# Fitting a minibinder to the surface of TraW

A surface that mixes oily side chains with charged and polar ones poses a chemical problem: a binder must shield the former from water without leaving the latter buried and unpaired. Such a site was the subject here, on the Type-F conjugative transfer system protein TraW N-terminal domain-containing protein from Enterobacteriaceae.

Target sequence: MRCALTLLILSASAGAKDLGTWGNVFEPAEQDMLVFIQDRLKGMEQSGELERLKNEATERVKKHAVRPKPVDGLTRALKYRAFTFDPTFTVQETITDMQGNIIARKGDQVNPLDKVPFSQVLYFIDGDDKEQIAWAKQQIAGQTNIKVILVNGNIKETSDALDERIFFDQSGVLTRKFGFEHIPVRISRDGRALKVEEIPVREGKR

Starting minibinder, 72 residues: DEDREILEEFLRELERAIEGGRRISPEEVEALAEAVRRAPDVSENLRNFAELSPEFIFLGPRELAEMARDFL

The two are predicted to dock like this:
């Protein structure tokens, strides 16, 4: 299975999904389709086309890895705003252990901050905004239990600029969960909740 | 390639949590981080993703799956 996985491009490049690269129309529907697909891939490898396609895919992955898709819907903070995020969730289905004992009932409310420690301070910034980079550098100076999370920008360039490990809010999932709309943001624990602060780096300036 | 194997296994665990109507536990999230730390040839981005693991306690399994699929 693992060795076959390296050669399993049939589902992505199979004849039922002709990539359009070669333009020929062939009869589908018979087991001869597998033989045709295998011969096509072999021909691509011999011609150097498969190597070119691999290189293009690799470069696309590298580009995404360094500069993920920006989080939509955010603008620079123009004024200070703070609010509380309550992480309490409602249990959707009654949960039992293997012995049949009820662990949590549908409708129960659970706060994860009651269950696990969380002491990190989170900073969300636009890595392409030099003022936010400068702000973040000042914020994290002398702190050790922090994370810098990008909503836009180049992870490696930002890491070099801040001399810090840089994270990214993939698909904007954290942004939507915490409910902020303006950056930069600082998030810290406030008792049984989180304090979310939208902090202007320049008062009222765009 | 190793990134894909780890993420697909994580996605399978998230699908089980969704079907069971439960959140993924902190222990399960830490298991992802440990798998990534032990793997000899994973990308820097996957390492960084796994180290967001303390923050994942605030997310449901559908939200985590959305993040994980963005790498694939």
């Amino acid at each position: 299975m693992r060795c076959a996985l390296t050669l399993l491009i049939l589902s992505a490049s199979a004849g039922a999904k002709d990539l359009g690269t070669w333009g020929n129309v062939f009869e589908p529907a018979e087991q001869d389709m597998l033989v045709f697909i295998q011969d096509r891939l072999k021909g691509m490898e011999q011609s150097g086309e498969l190597e070119r396609l691999k290189n293009e895919a690799t470069e696309r992955v590298k580009k995404h890895a360094v500069r993920p898709k920006p989080v939509d819907g955010l603008t620079r903070a123009l004024k200070y705003r703070a609010f509380t995020f309550d992480p309490t969730f409602t249990v959707q289905e009654t949960i039992t252990d293997m012995q049949g004992n009820i662990i949590a009932r549908k409708g129960d409310q659970v706060n994860p901050l009651d269950k696990v420690p969380f002491s990190q301070v989170l900073y969300f910034i636009d890595g392409d905004d030099k003022e936010q980079i400068a702000w973040a550098k000042q914020q994290i100076a002398g702190q050790t239990n922090i994370k810098v999370i990008l909503v836009n920008g180049n992870i490696k360039e930002t890491s070099d600029a801040l001399d810090e490990r840089i994270f990214f809010d993939q698909s904007g999932v954290l942004t939507r969960k915490f409910g902020f709309e303006h950056i930069p943001v600082r998030i810290s624990r406030d008792g049984r909740a989180l304090k979310v602060e939208e902090i202007p780096v320049r008062e009222g300036k765009r | 390639d190793e990134d894909r194997e780890i993420l697909e296994e994580f996605l399978r665990e998230l699908e089980r949590a969704i079907e069971g109507g439960r959140r993924i536990s902190p222990e399960e999230v830490e298991a992802l981080a440990e798998a990534v730390r032990r793997a000899p040839d994973v990308s820097e981005n996957l390492r960084n993703f796994a180290e967001l693991s303390p923050e994942f306690i605030f997310l449901g399994p559908r939200e985590l799956a959305e993040m994980a699929r963005d790498f694939l």

All structures and binding effects below were inferred by computation, not measured. Each step applied one or two swaps to the incumbent, the best binder so far.

## Step 1: D1Y and I57K

According to the structural model, D1Y with I57K greatly decreased binding. Binder I57, in helix 3, had rested against target P112 and V116, while D1 had no lasting contact. The variant could not be placed reliably. Putting a charge against that nonpolar patch was the likelier cause, though neither swap was tested alone.

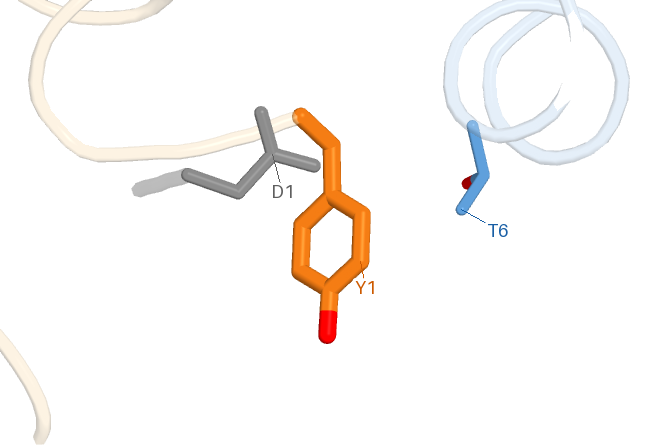
D1Y near target T6, with the variant overlaid on the earlier pose, the old side chain gray, the new one orange and the target blue. Here and below, any dashes link polar atoms that lie close in one sampled model; the text goes by what most predictions agree on, which may be fewer bonds.

## Step 2: D70S

Given D70S, the binder was predicted to hold the target more strongly. In helix 4, aspartate had simply leaned on target Q170, whereas serine hydrogen-bonded to it. The binder shifted, and its M67 lost contact with that glutamine. A small, neutral hydroxyl probably suited the amide better than a carboxylate did. This design became the incumbent.

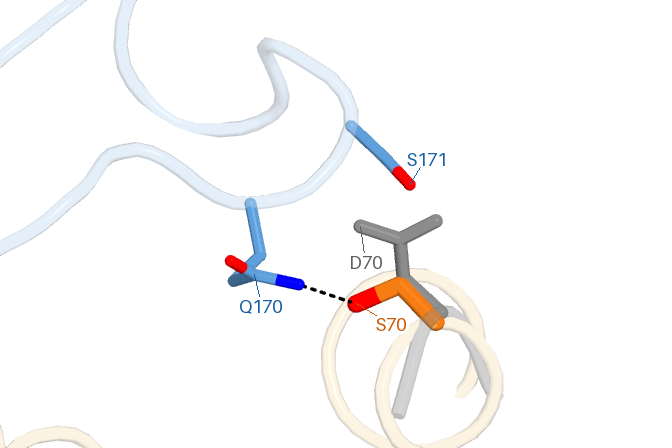
D70S beside target Q170 and S171, with the old binder overlaid on the new pose.

## Step 3: S53I

With S53I in place, predicted binding was much weaker than the incumbent's. Binder S53, in helix 3, had no steady partner on the target, and the variant found no convincing placement, so contacts offered no explanation. A bulkier, branched side chain may have disturbed the binder's own fold.

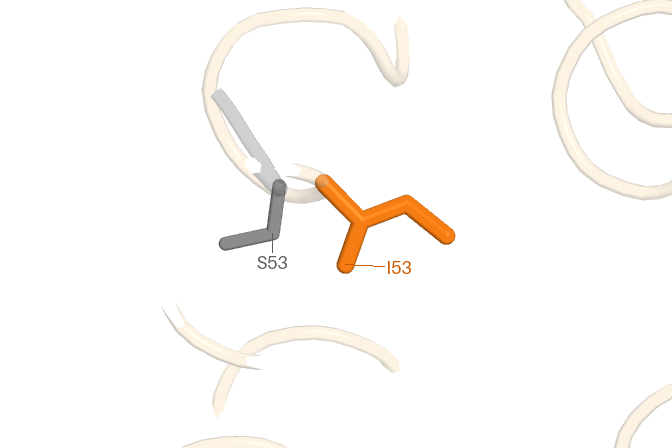
S53I, with no target residue near enough to draw.

## Step 4: F58W

Next came F58W, and the prediction was sharply reduced binding. Binder F58, in helix 3, had nestled among target P87, L113, F118, F178 and L194, its backbone hydrogen-bonded to target K177. Tryptophan kept those nonpolar neighbours and added target P112, but the binder shifted, losing that bond and another from its E51 backbone to target K147. The larger ring apparently fitted only at its surroundings' expense.

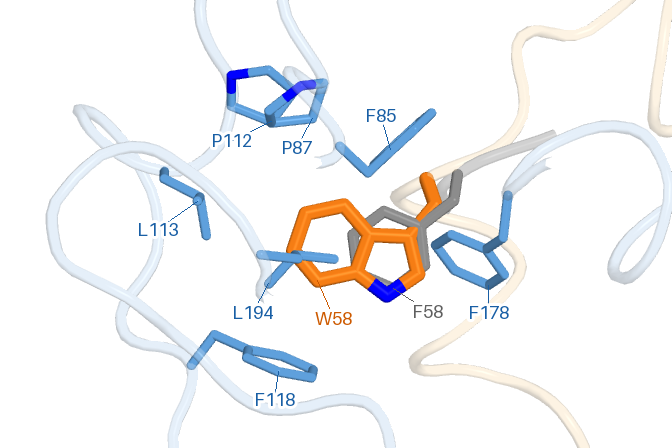
F58W among target F85, P87, P112, L113, F118, F178 and L194.

## Step 5: D3F and R23E

The computed effect of D3F and R23E was a large reduction in binding. Binder D3, in helix 1, had hydrogen-bonded to target H64, and the binder's loop residue R23 had lain against target F89. Neither replacement kept a contact. Any relief from removing a positive charge near target K177 seemed outweighed by these losses.

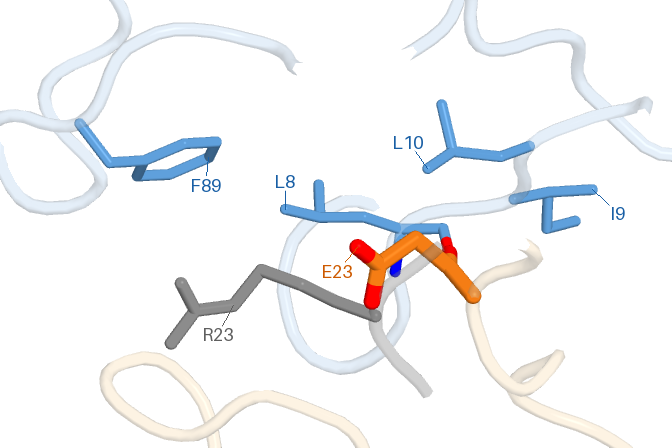
R23E with target L8, I9, L10 and F89.

## Step 6: R38Q and D41M

The model indicated that R38Q with D41M decreased binding. Binder position 38, in helix 2, had no persistent contact before or after, and the loop swap at 41 removed only a glancing touch on target R60. The binder shifted and its F58 reached target F85, but these changes did not clearly explain the decline.

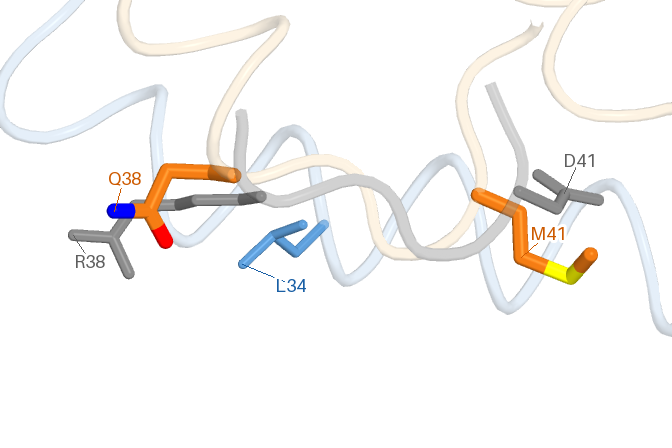
D41M and R38Q with target L34, the old binder overlaid on the new pose.

## Step 7: R47G and E63Y

Edited by R47G and E63Y, the binder was expected to bind far less strongly. Its E63, in helix 4, had formed a salt bridge with target K177, while its R47 only grazed target R165. No dependable complex emerged. Tyrosine could not supply the negative charge, and flexible glycine may have loosened helix 3; either could have been responsible.

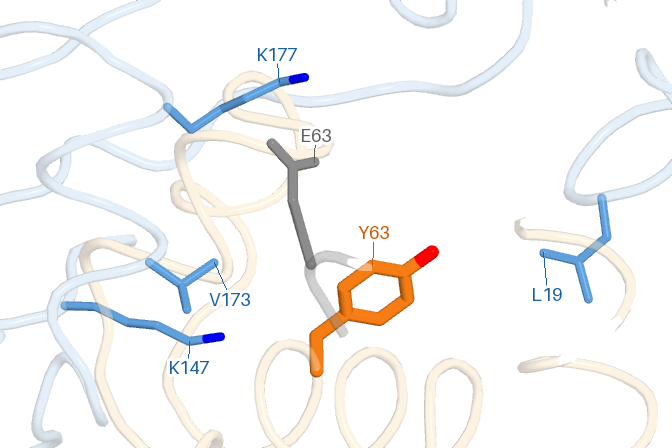
E63Y with target L19, K147, V173 and K177, the variant overlaid on the earlier pose.

## Step 8: E5D and E66D

With E5D and E66D, modelled binding fell far below the incumbent's. Binder E5, in helix 1, had no regular contact, but E66, in helix 4, had touched target V173 and paired with target R176. The variant's placement was uncertain. Both swaps preserved charge, suggesting that aspartate's shorter reach or poorer fit in helices mattered.

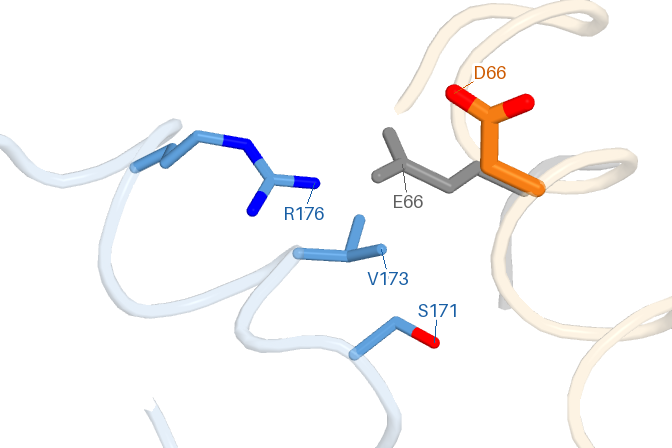
E66D beside target S171, V173 and R176.

## Step 9: R47L and F58Y

For R47L with F58Y, the predicted verdict was much weaker binding. The model could not seat this variant with any certainty. Tyrosine would have brought a hydroxyl into the oily pocket around binder F58, a plausible penalty, although replacing binder R47, which had brushed target R165, may also have contributed.

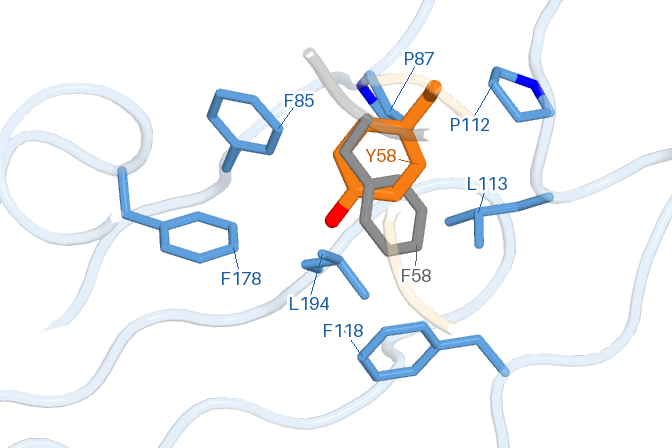
F58Y among target F85, P87, P112, L113, F118, F178 and L194.

## Step 10: E2M and S43H

Judged against the incumbent, the predicted effect of E2M and S43H was a reduction in binding. Both lay in binder loops. Previously unengaged, position 2 now met target L41 and L50, while position 43 traded target H64 for V61. Binder D41 also gained a salt bridge to target K54. The added contacts left the decline unexplained.

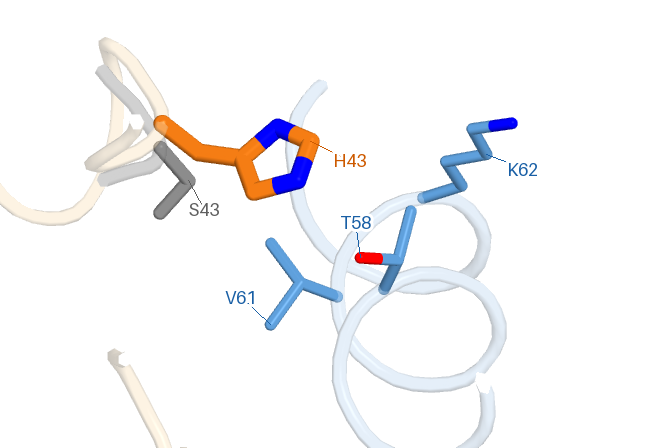
S43H near target T58, V61 and K62, with the old binder overlaid on the new pose.

## Step 11: D1L and R38I

In the structural model, D1L with R38I greatly decreased binding. Neither original residue had steadily engaged the target, and afterwards binder I38 merely skimmed target T58. Yet the binder adopted a different placement. Local contacts did not account for this, though exchanging charges for oily groups may have favored another orientation.

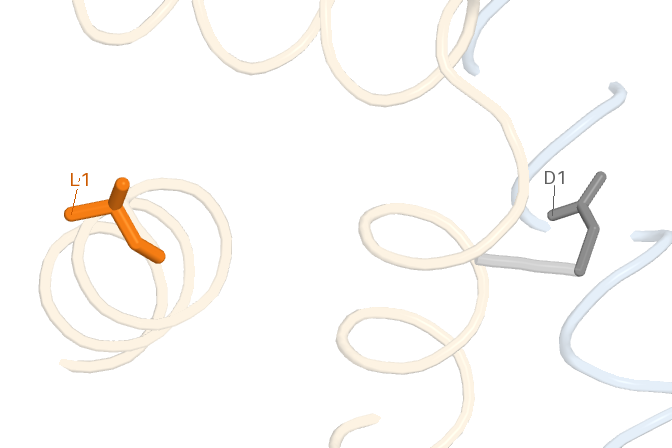
D1L, with the old binder overlaid on the new pose and no target residue near enough to draw.

## Step 12: I24V and L32F

Once edited by I24V and L32F, the binder was predicted to bind far more strongly. Neither its loop position 24 nor its helix 2 position 32 made sustained target contact, before or after. The binder shifted, and its M67 regained target Q170. The benefit was presumably indirect, perhaps through internal packing. Both swaps joined D70S in the incumbent.

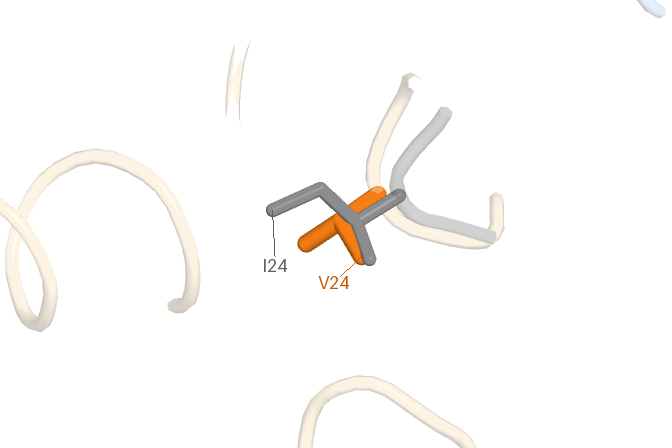
I24V, with no target residue near enough to draw.

## Step 13: N45E and S70D

With N45E and S70D in place, computed binding was much weaker than the new incumbent's. Binder position 45, in helix 3, kept target A65 but lost I155. Position 70 moved its hydrogen bond from target Q170 to S171, and binder M67 again lost target Q170. Undoing step 2 probably hurt, though the new charge at 45 may have too.

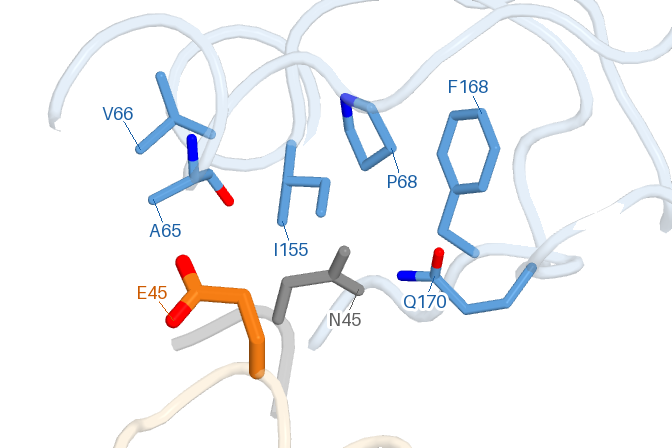
N45E among target A65, V66, P68, I155, F168 and Q170.

## Step 14: N45Y and P54S

N45Y and P54S followed, with a prediction of greatly reduced binding. Tyrosine added target V66 to A65 and I155, while serine lost proline's faint contact with target Q120 and K147. Binder E51 gained salt bridges but lost its backbone bond, and binder E55 left target F118 and L122. Extra bulk or the missing proline may have repositioned helix 3 unfavorably.

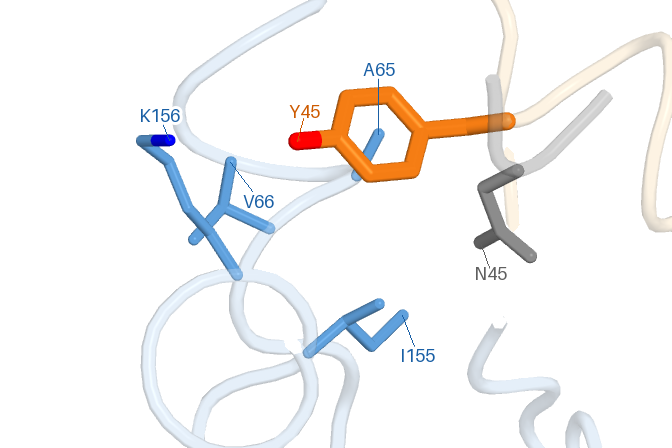
N45Y near target A65, V66, I155 and K156, with the old binder overlaid on the new pose.

## Step 15: P54E and E55Q

The predicted effect of P54E and E55Q on binding was roughly neutral. Binder E55 had lain against target F118 and L122 and formed a salt bridge to K147; glutamine instead hydrogen-bonded to target Q120 and K147. Binder E54 found no partner. Binder E51 exchanged its backbone bond for salt bridges to target K147 and R165, while binder F58 lost target L113 and F118. Gains and losses seemingly cancelled, and the incumbent stayed.

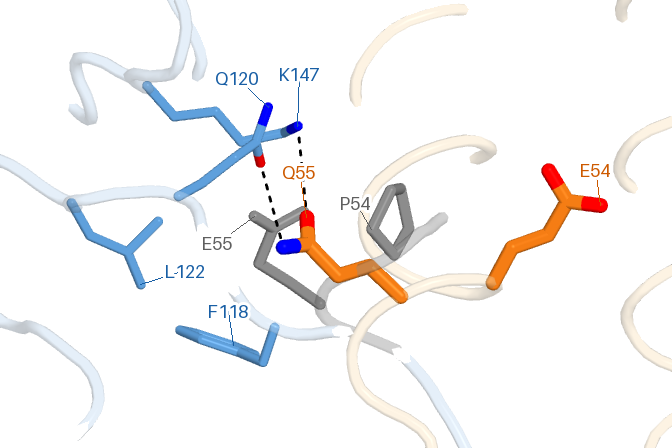
E55Q and P54E beside target F118, Q120, L122 and K147.

## Step 16: R23V and L52I

According to the model, R23V with L52I decreased binding steeply. Valine lost arginine's contact with target F89. Isoleucine, in helix 3, still met target F167, but binder E51 slipped off that ring, and binder E55 no longer nestled against target F118 and K147. Either the shorter loop side chain or the new branching near the helix backbone could have been at fault.

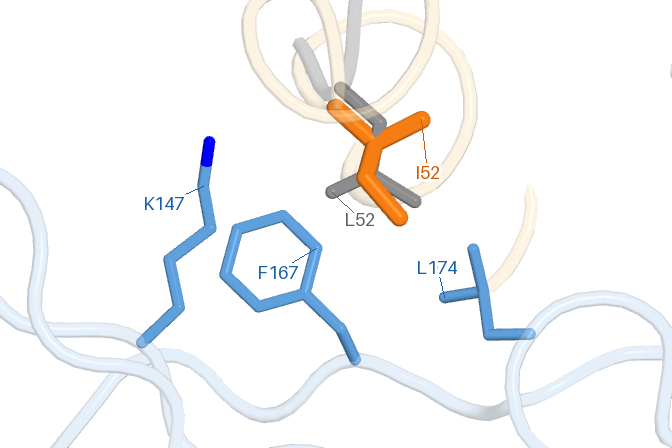
L52I near target K147, F167 and L174, with the old binder overlaid on the new pose.

## Step 17: N45Q and E51W

Carrying N45Q and E51W, the binder was expected to bind more strongly. Glutamine gave up target I155 but hydrogen-bonded to the backbone of target A65. Tryptophan preserved the backbone bond to target K147 and lay against target K147 and R165 instead of F167, which binder F49 and M67 now reached. Some contacts lapsed, including binder F58 with target F178. A longer neutral amide and an aromatic face beside positive side chains were both plausible gains, but neither was isolated. Both swaps were kept.

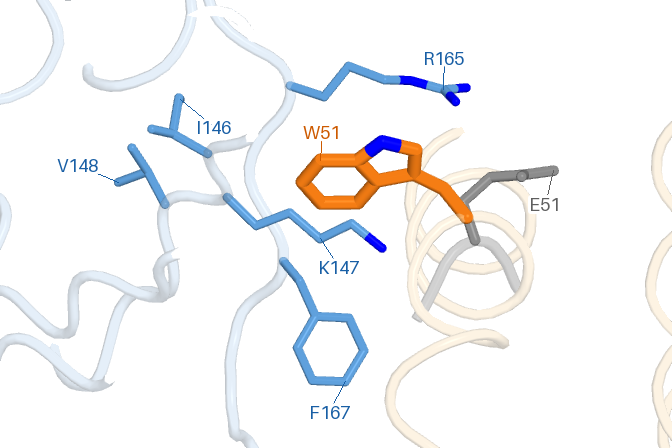
E51W beside target I146, K147, V148, R165 and F167.

## The final design

The best design came from step 17 and carried I24V, L32F, N45Q, E51W and D70S. Its predicted binding was far stronger than at the start, with a confidently modelled interface.

Final sequence: DEDREILEEFLRELERAIEGGRRVSPEEVEAFAEAVRRAPDVSEQLRNFAWLSPEFIFLGPRELAEMARSFL

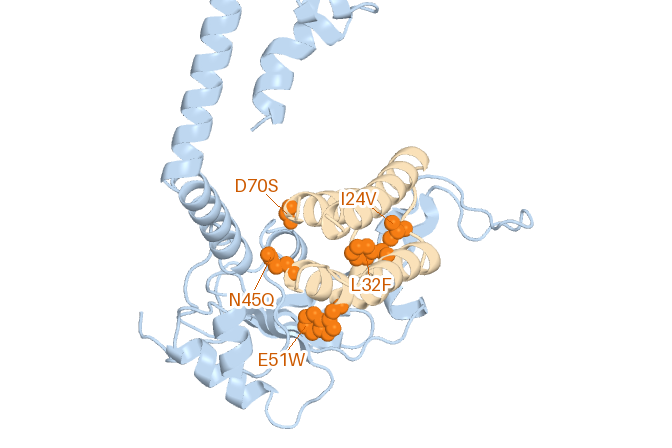
The final complex, with the target pale blue, the binder pale orange and side chains changed from the start as orange spheres.

## What this target wants

The predictions favored an interface carried by binder helices 3 and 4. Its nonpolar core placed binder F58 among target P87, L113, F118 and L194, binder I57 against target P112 and V116, and binder F49, L52, M67 and F71 around target F167. Binder glutamates 55, 63 and 66 paired with target K147, K177 and R176 respectively, although glutamine at 55 was tolerated alongside P54E.

Around that core, the models favored neutral hydrogen-bonding groups: binder N48 at target R165 and I166, binder S70 at target Q170, and binder Q45 at target A65, the last introduced together with aromatic W51. They also retained binder R23 against target F89 and preferred the binder's V24 and F32 pair away from the interface.

The predictions argued against tryptophan at binder position 58 and isoleucine at 53, and preferred serine to aspartate at 70. Less certainly, because the swaps came in pairs, they discouraged charge at 57, a hydroxyl at 58, and removing or shortening the acids at 63 and 66. Extra contacts alone were no assurance of stronger predicted binding.